Engineer: The target is a STAS-like domain-containing protein from Gammaproteobacteria, possibly a single domain of it: MMQTIYVKDFSQYPGPRYIKDGKASGEEFRDTILIPAIRKDPSLILNLDGTEGYGSSFLEETFGGAIRKGIEAEVILNIVNNLVSEDDPDIIYEIKNYVEKEIGIQMSKGQ

The starting binder is a nanobody: QVQLVESGGGLVQAGGSLRLSCAASGRTFSDYTMGWFRQAQGKEREFVATISQFVGLTYYTNSVKGRFTISRDDATNTVYLQMNSLKPEDTAIYYCAAAAKLIVSSTPKASQFDYWGQGTQVTVSS

How does it sit?

Analyst: Every structure and outcome here is computed, with no binding measured. Numbering runs sequentially along each chain, without an antibody scheme. The nanobody sits against target helices. In CDR2, Ser52 and the backbone of residues 53 to 55 hydrogen-bond to target Glu100, Phe54 lies against the target's Tyr93, Lys96, Asn97 and Glu100, and Leu57 and Tyr59 reach target Met107. CDR3 meets target Leu77, Asn81 and Ile103.

Engineer: What does the first trial, Leu57Ser with Lys101Gly, do to the nanobody?

Analyst: Predicted affinity falls sharply. Leu57 rests on target Glu100, Gly104 and Met107, and the binder's Lys101 on target Asn81. With both shortened, no reliable pose emerges. Lost packing is a plausible cause, but the edits can't be separated.

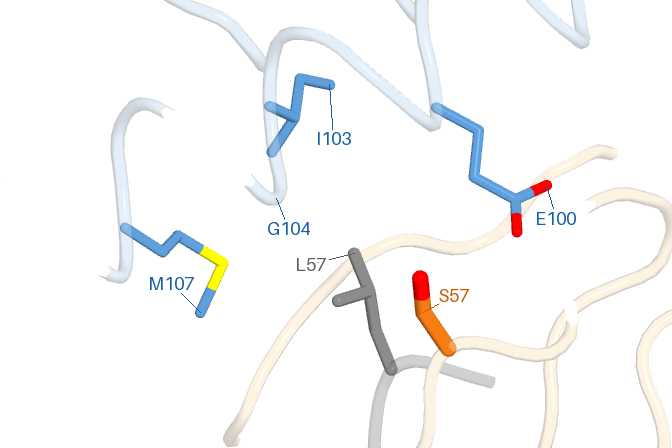
Leu57Ser near target Glu100, Ile103, Gly104 and Met107, with the old side chain gray, the new one orange and target residues blue. Dashes in these pictures mark polar contacts in a single prediction; only those that persist from model to model count as bonds in the text.

Engineer: And Val104Leu, in CDR3?

Analyst: Predicted affinity rises, making this the working design. Both side chains touch target Leu77 and Ile103; the longer leucine probably fills that hydrophobic patch better.

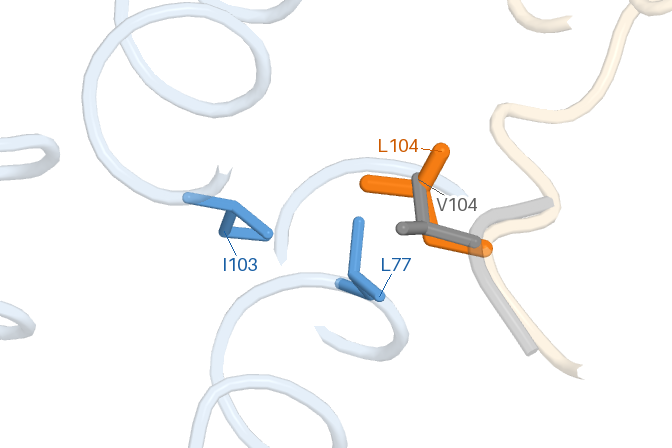
Val104Leu beside target Leu77 and Ile103.

Engineer: What about Gly56Phe with Leu102Ile?

Analyst: The pair lowers predicted affinity. Position 56 only grazes target Glu100 either way. Ile102 keeps leucine's contacts with target Leu77 and Lys96 and its backbone hydrogen bond to Asn81, but loses Glu100. Branching nearer the backbone may fit less well, though Phe56 could also contribute.

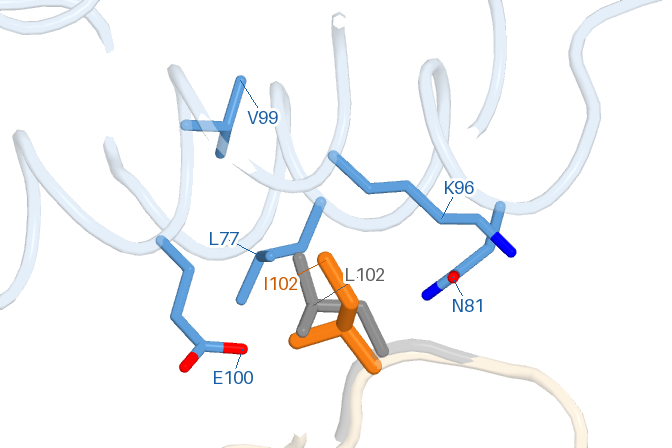
Leu102Ile with target Leu77, Asn81, Lys96, Val99 and Glu100.

Engineer: Ser30Asn together with Phe54Leu?

Analyst: Predicted affinity falls. In CDR1, Asn30 gives up serine's faint touch on target Tyr93. Leu54 keeps the backbone bond to target Glu100, but trades the ring's packing against Tyr93, Lys96 and Glu100 for target Lys101, retaining Asn97. The missing ring is the likelier cause.

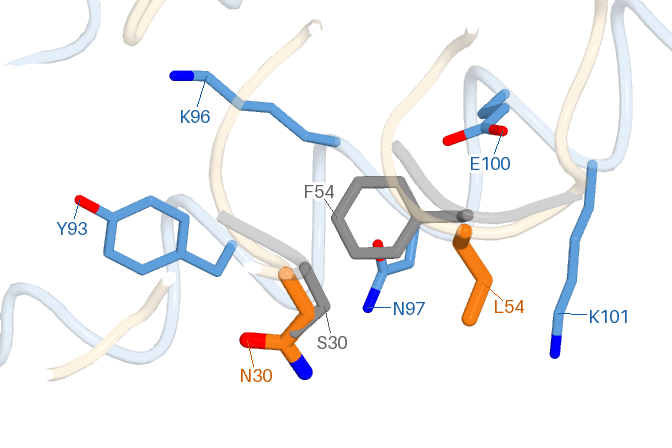
Phe54Leu and Ser30Asn with target Tyr93, Lys96, Asn97, Glu100 and Lys101.

Engineer: How does Leu57Arg with Leu102Phe fare?

Analyst: There is a large fall in predicted affinity. Leu57 lies on target Glu100 and Gly104, and Leu102 on Leu77, Lys96 and Glu100. The variant has no dependable pose, so crowding by the larger side chains is only a guess.

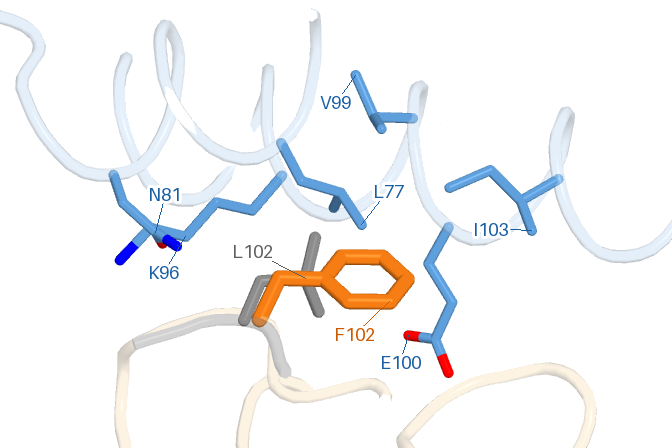
Leu102Phe with target Leu77, Asn81, Lys96, Val99, Glu100 and Ile103.

Engineer: Next come Asp31Ser, Tyr59Phe and Gln112Glu.

Analyst: Predicted affinity rises, and all three join the working design. Ser31 settles against target Tyr93 and Phe59 against target Met107, where their predecessors only brush past. Position 112 has no lasting contact either way. Shedding a charge and a hydroxyl may ease packing against these largely nonpolar partners, but no edit earns credit alone.

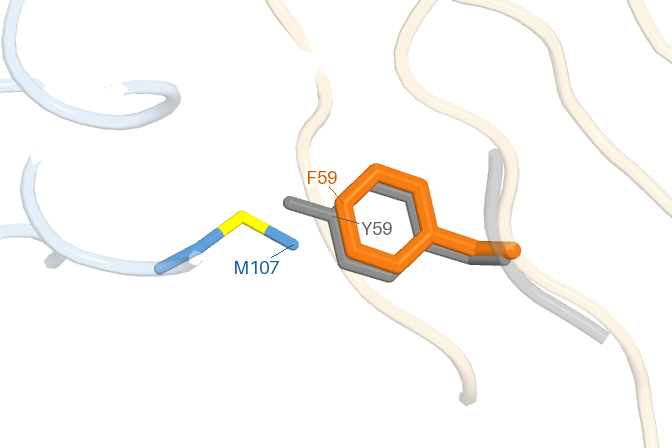
Tyr59Phe beside target Met107.

Engineer: What follows from Phe29Ile with Leu57Ile?

Analyst: A rise in predicted affinity, so both are carried forward. Position 57 shifts from target Gly104 to Met107, a natural hydrophobic partner for isoleucine. Position 29 holds no stable target contact before or after, though an indirect effect on CDR1 is possible.

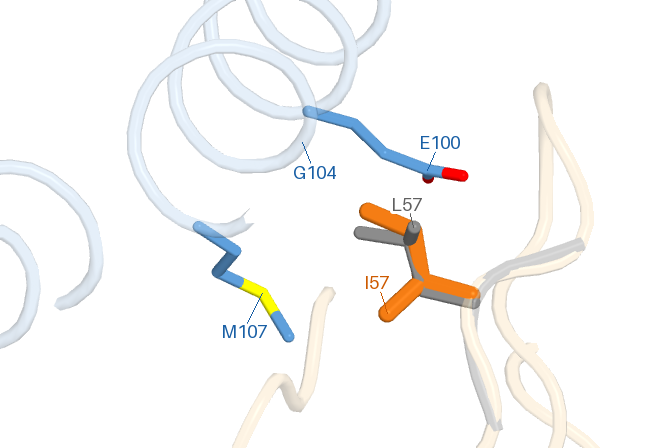
Leu57Ile with target Glu100, Gly104 and Met107.

Engineer: And Ser52Asp alone?

Analyst: Predicted affinity falls steeply. Ser52 nestles against target Glu100 and hydrogen-bonds to it, whereas the variant finds no trustworthy pose. Aspartate probably fails by replacing a hydrogen-bond donor with a negative charge beside another.

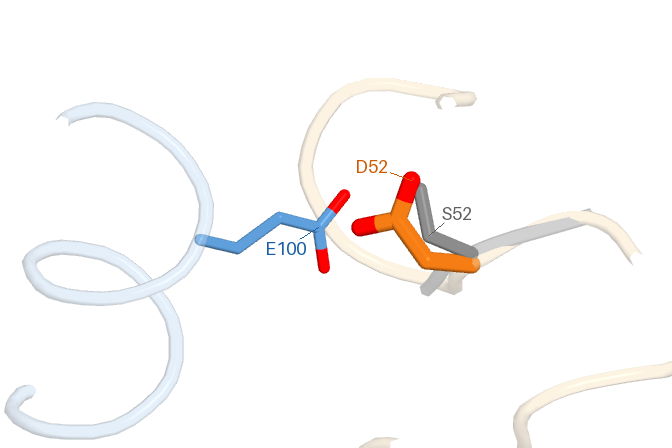
Ser52Asp by target Glu100, with the variant laid onto the earlier design's pose.

Engineer: What does Ile57Arg do?

Analyst: It lowers predicted affinity. Arginine keeps isoleucine's contact with target Met107, adds packing on Gly104 and hydrogen-bonds to that glycine's backbone. The added contacts don't explain the fall; confining a long, charged side chain may cost more than they return.

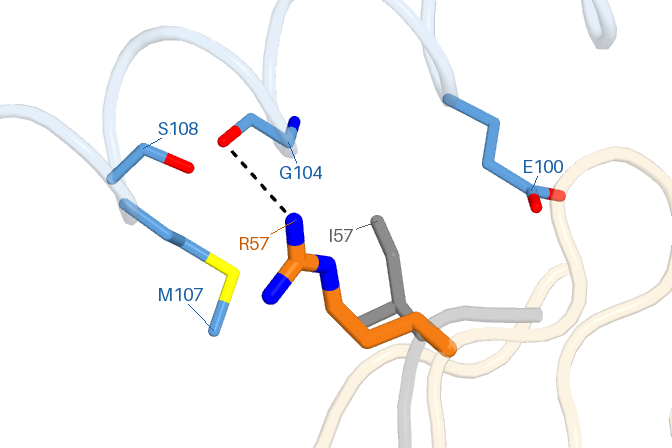
Ile57Arg with target Glu100, Gly104, Met107 and Ser108.

Engineer: Phe54Tyr with Leu104Gly?

Analyst: Predicted affinity falls a long way, and the pose becomes uncertain. Glycine removes the side chain covering target Leu77, Glu100 and Ile103, while tyrosine adds a hydroxyl to the ring lying on target Tyr93, Lys96, Asn97 and Glu100. Uncovering the hydrophobic patch seems costly, but either edit could be responsible.

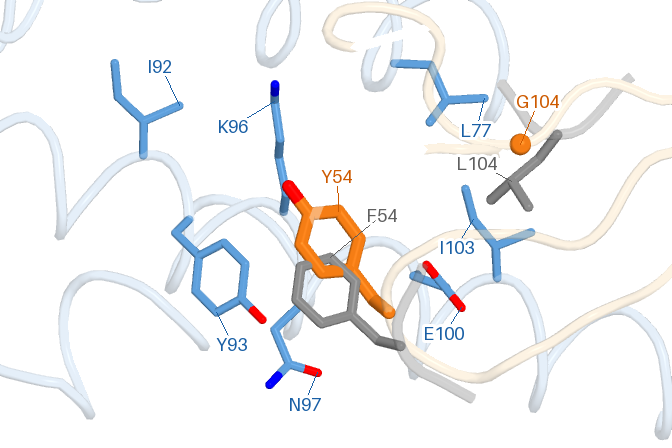
Phe54Tyr and Leu104Gly, laid onto the earlier design's pose, with target Leu77, Ile92, Tyr93, Lys96, Asn97, Glu100 and Ile103.

Engineer: How about Lys101Arg on the binder?

Analyst: Predicted affinity is essentially unchanged, so lysine stays. Both long, positive side chains lean on target Asn81.

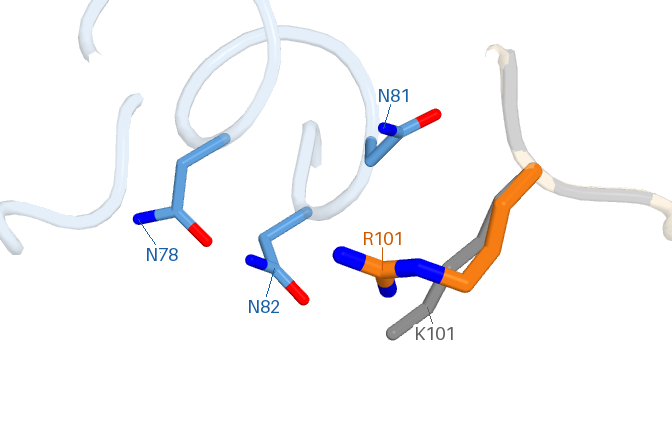
Lys101Arg near target Asn78, Asn81 and Asn82.

Engineer: Take Gln53Lys, Gly56Tyr and Ile57Trp together.

Analyst: They bring a severe fall in predicted affinity. The nanobody adopts a different pose, with position 57 leaving target Met107 for Leu77, Val80 and Lys96. Position 53 keeps its backbone bond to target Glu100, and position 56 still just skims that residue. The added bulk may not fit the original arrangement.

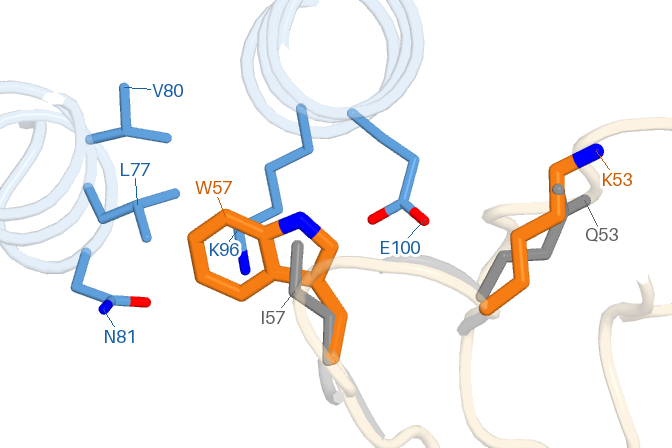
Ile57Trp and Gln53Lys with target Leu77, Val80, Asn81, Lys96 and Glu100, the old binder laid onto the new pose.

Engineer: And Ile57Trp by itself?

Analyst: Predicted affinity falls, though less than with the trio. Tryptophan lies on target Glu100 and Gly104 and gives up Met107. Taken with arginine's result, this suggests the position prefers a compact hydrophobic side chain.

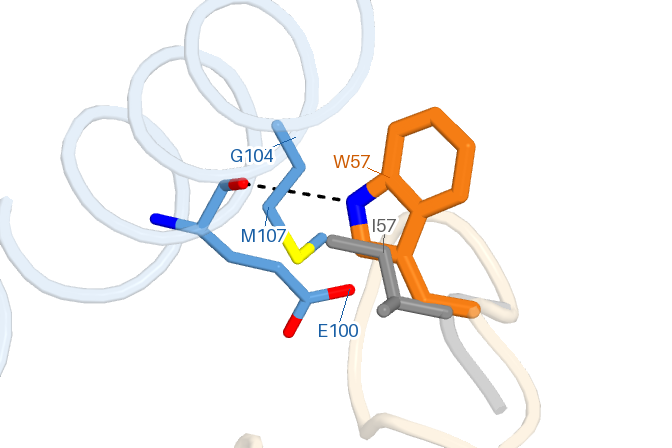
Ile57Trp with target Glu100, Gly104 and Met107.

Engineer: What happens with Ser30Gly, Phe54Leu and Phe59Met?

Analyst: Predicted affinity falls heavily. Position 30 still grazes target Tyr93. Leu54 keeps its backbone bond to target Glu100 but packs only against Asn97, and Met59 scarcely reaches target Met107. The binder's Leu104 also loses target Glu100, while Gly56 gains a backbone bond to it. That bond apparently can't offset the loss of two aromatic rings.

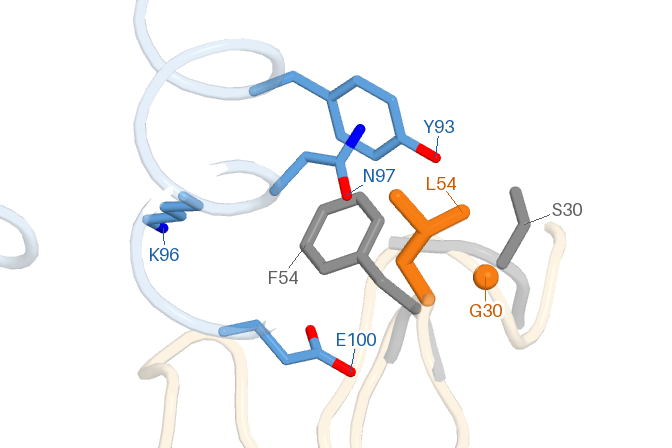
Phe54Leu and Ser30Gly with target Tyr93, Lys96, Asn97 and Glu100.

Engineer: And the binder's Lys101Leu?

Analyst: Predicted affinity holds about level, and the edit isn't kept. Leucine rests on target Asn81 as lysine and arginine do, so positive charge seems unnecessary here.

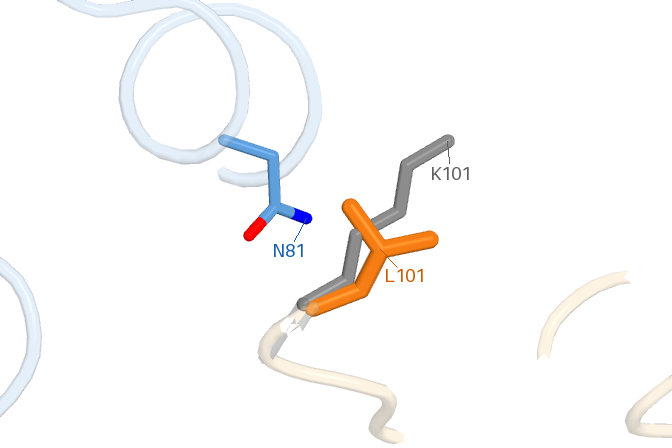
Lys101Leu beside target Asn81.

Engineer: Ser111Gly, in CDR3?

Analyst: Predicted affinity barely moves, and the working design keeps serine. Neither residue makes lasting contact with the target.

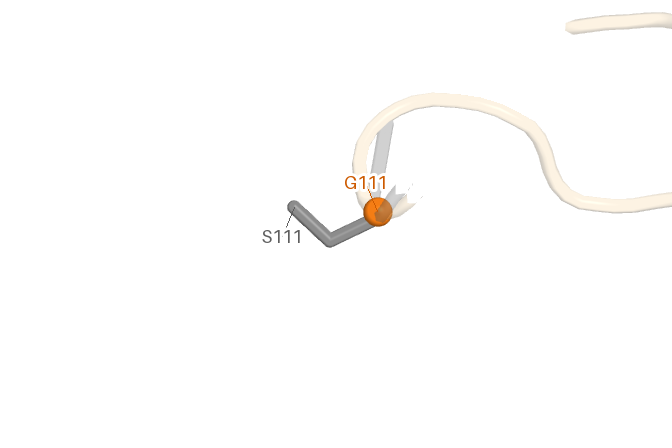
Ser111Gly, with no target residue close enough to draw.

Engineer: What about Gln53Ile?

Analyst: Predicted affinity rises, and isoleucine enters the working design. The bond to target Glu100 survives, since it comes from the backbone, and the binder's Ser30 gains a backbone hydrogen bond to target Tyr93. Isoleucine adds no packing on the target itself, so it may help by settling the neighbouring loops.

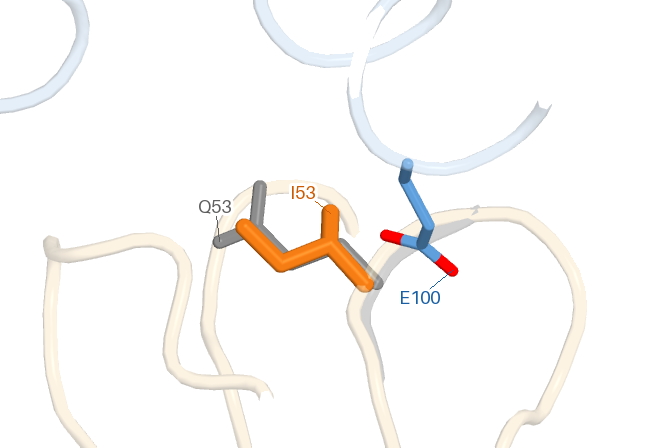
Gln53Ile near target Glu100.

Engineer: Which design comes out best overall?

Analyst: That one, carrying Phe29Ile, Asp31Ser, Gln53Ile, Leu57Ile, Tyr59Phe, Val104Leu and Gln112Glu. Its predicted affinity is far above the start's, and its interface is modelled with confidence. Its sequence is: QVQLVESGGGLVQAGGSLRLSCAASGRTISSYTMGWFRQAQGKEREFVATISIFVGITFYTNSVKGRFTISRDDATNTVYLQMNSLKPEDTAIYYCAAAAKLILSSTPKASEFDYWGQGTQVTVSS

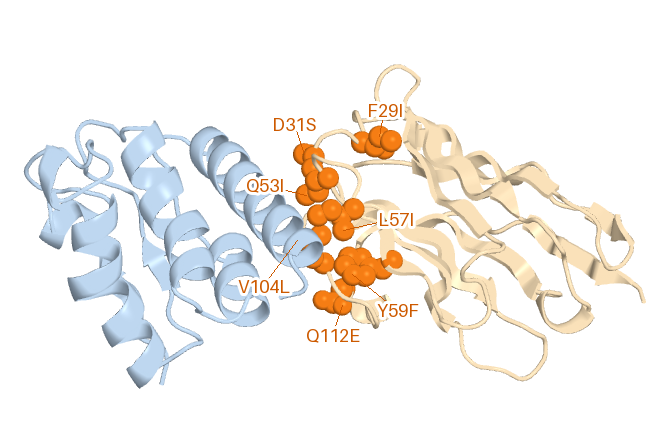
The final complex, target pale blue and binder pale orange, with side chains that differ from the start as orange spheres.

Engineer: So what does this target want from a binder?

Analyst: The predictions favor surrounding target Glu100 with hydrogen bonds from a small, neutral Ser52 and the backbone of residues 53 to 55, with isoleucine at 53. Around that centre they favor close, mostly hydrophobic packing: Phe54 on target Tyr93, Lys96 and Asn97; Ile57 and Phe59 on target Met107; Leu102 and Leu104 on target Leu77, with the latter also covering Ile103. Ser30 and Ser31 meet target Tyr93, and backbone bonds from Ala100 and Leu102 hold target Lys96 and Asn81. Binder position 101 tolerates lysine, arginine or leucine.

They disfavor aspartate at 52, and arginine or tryptophan at 57. Replacing Phe54 or Leu102, enlarging Gly56, or cutting Leu104 down to glycine also looks unfavorable, though those edits appear only in combinations.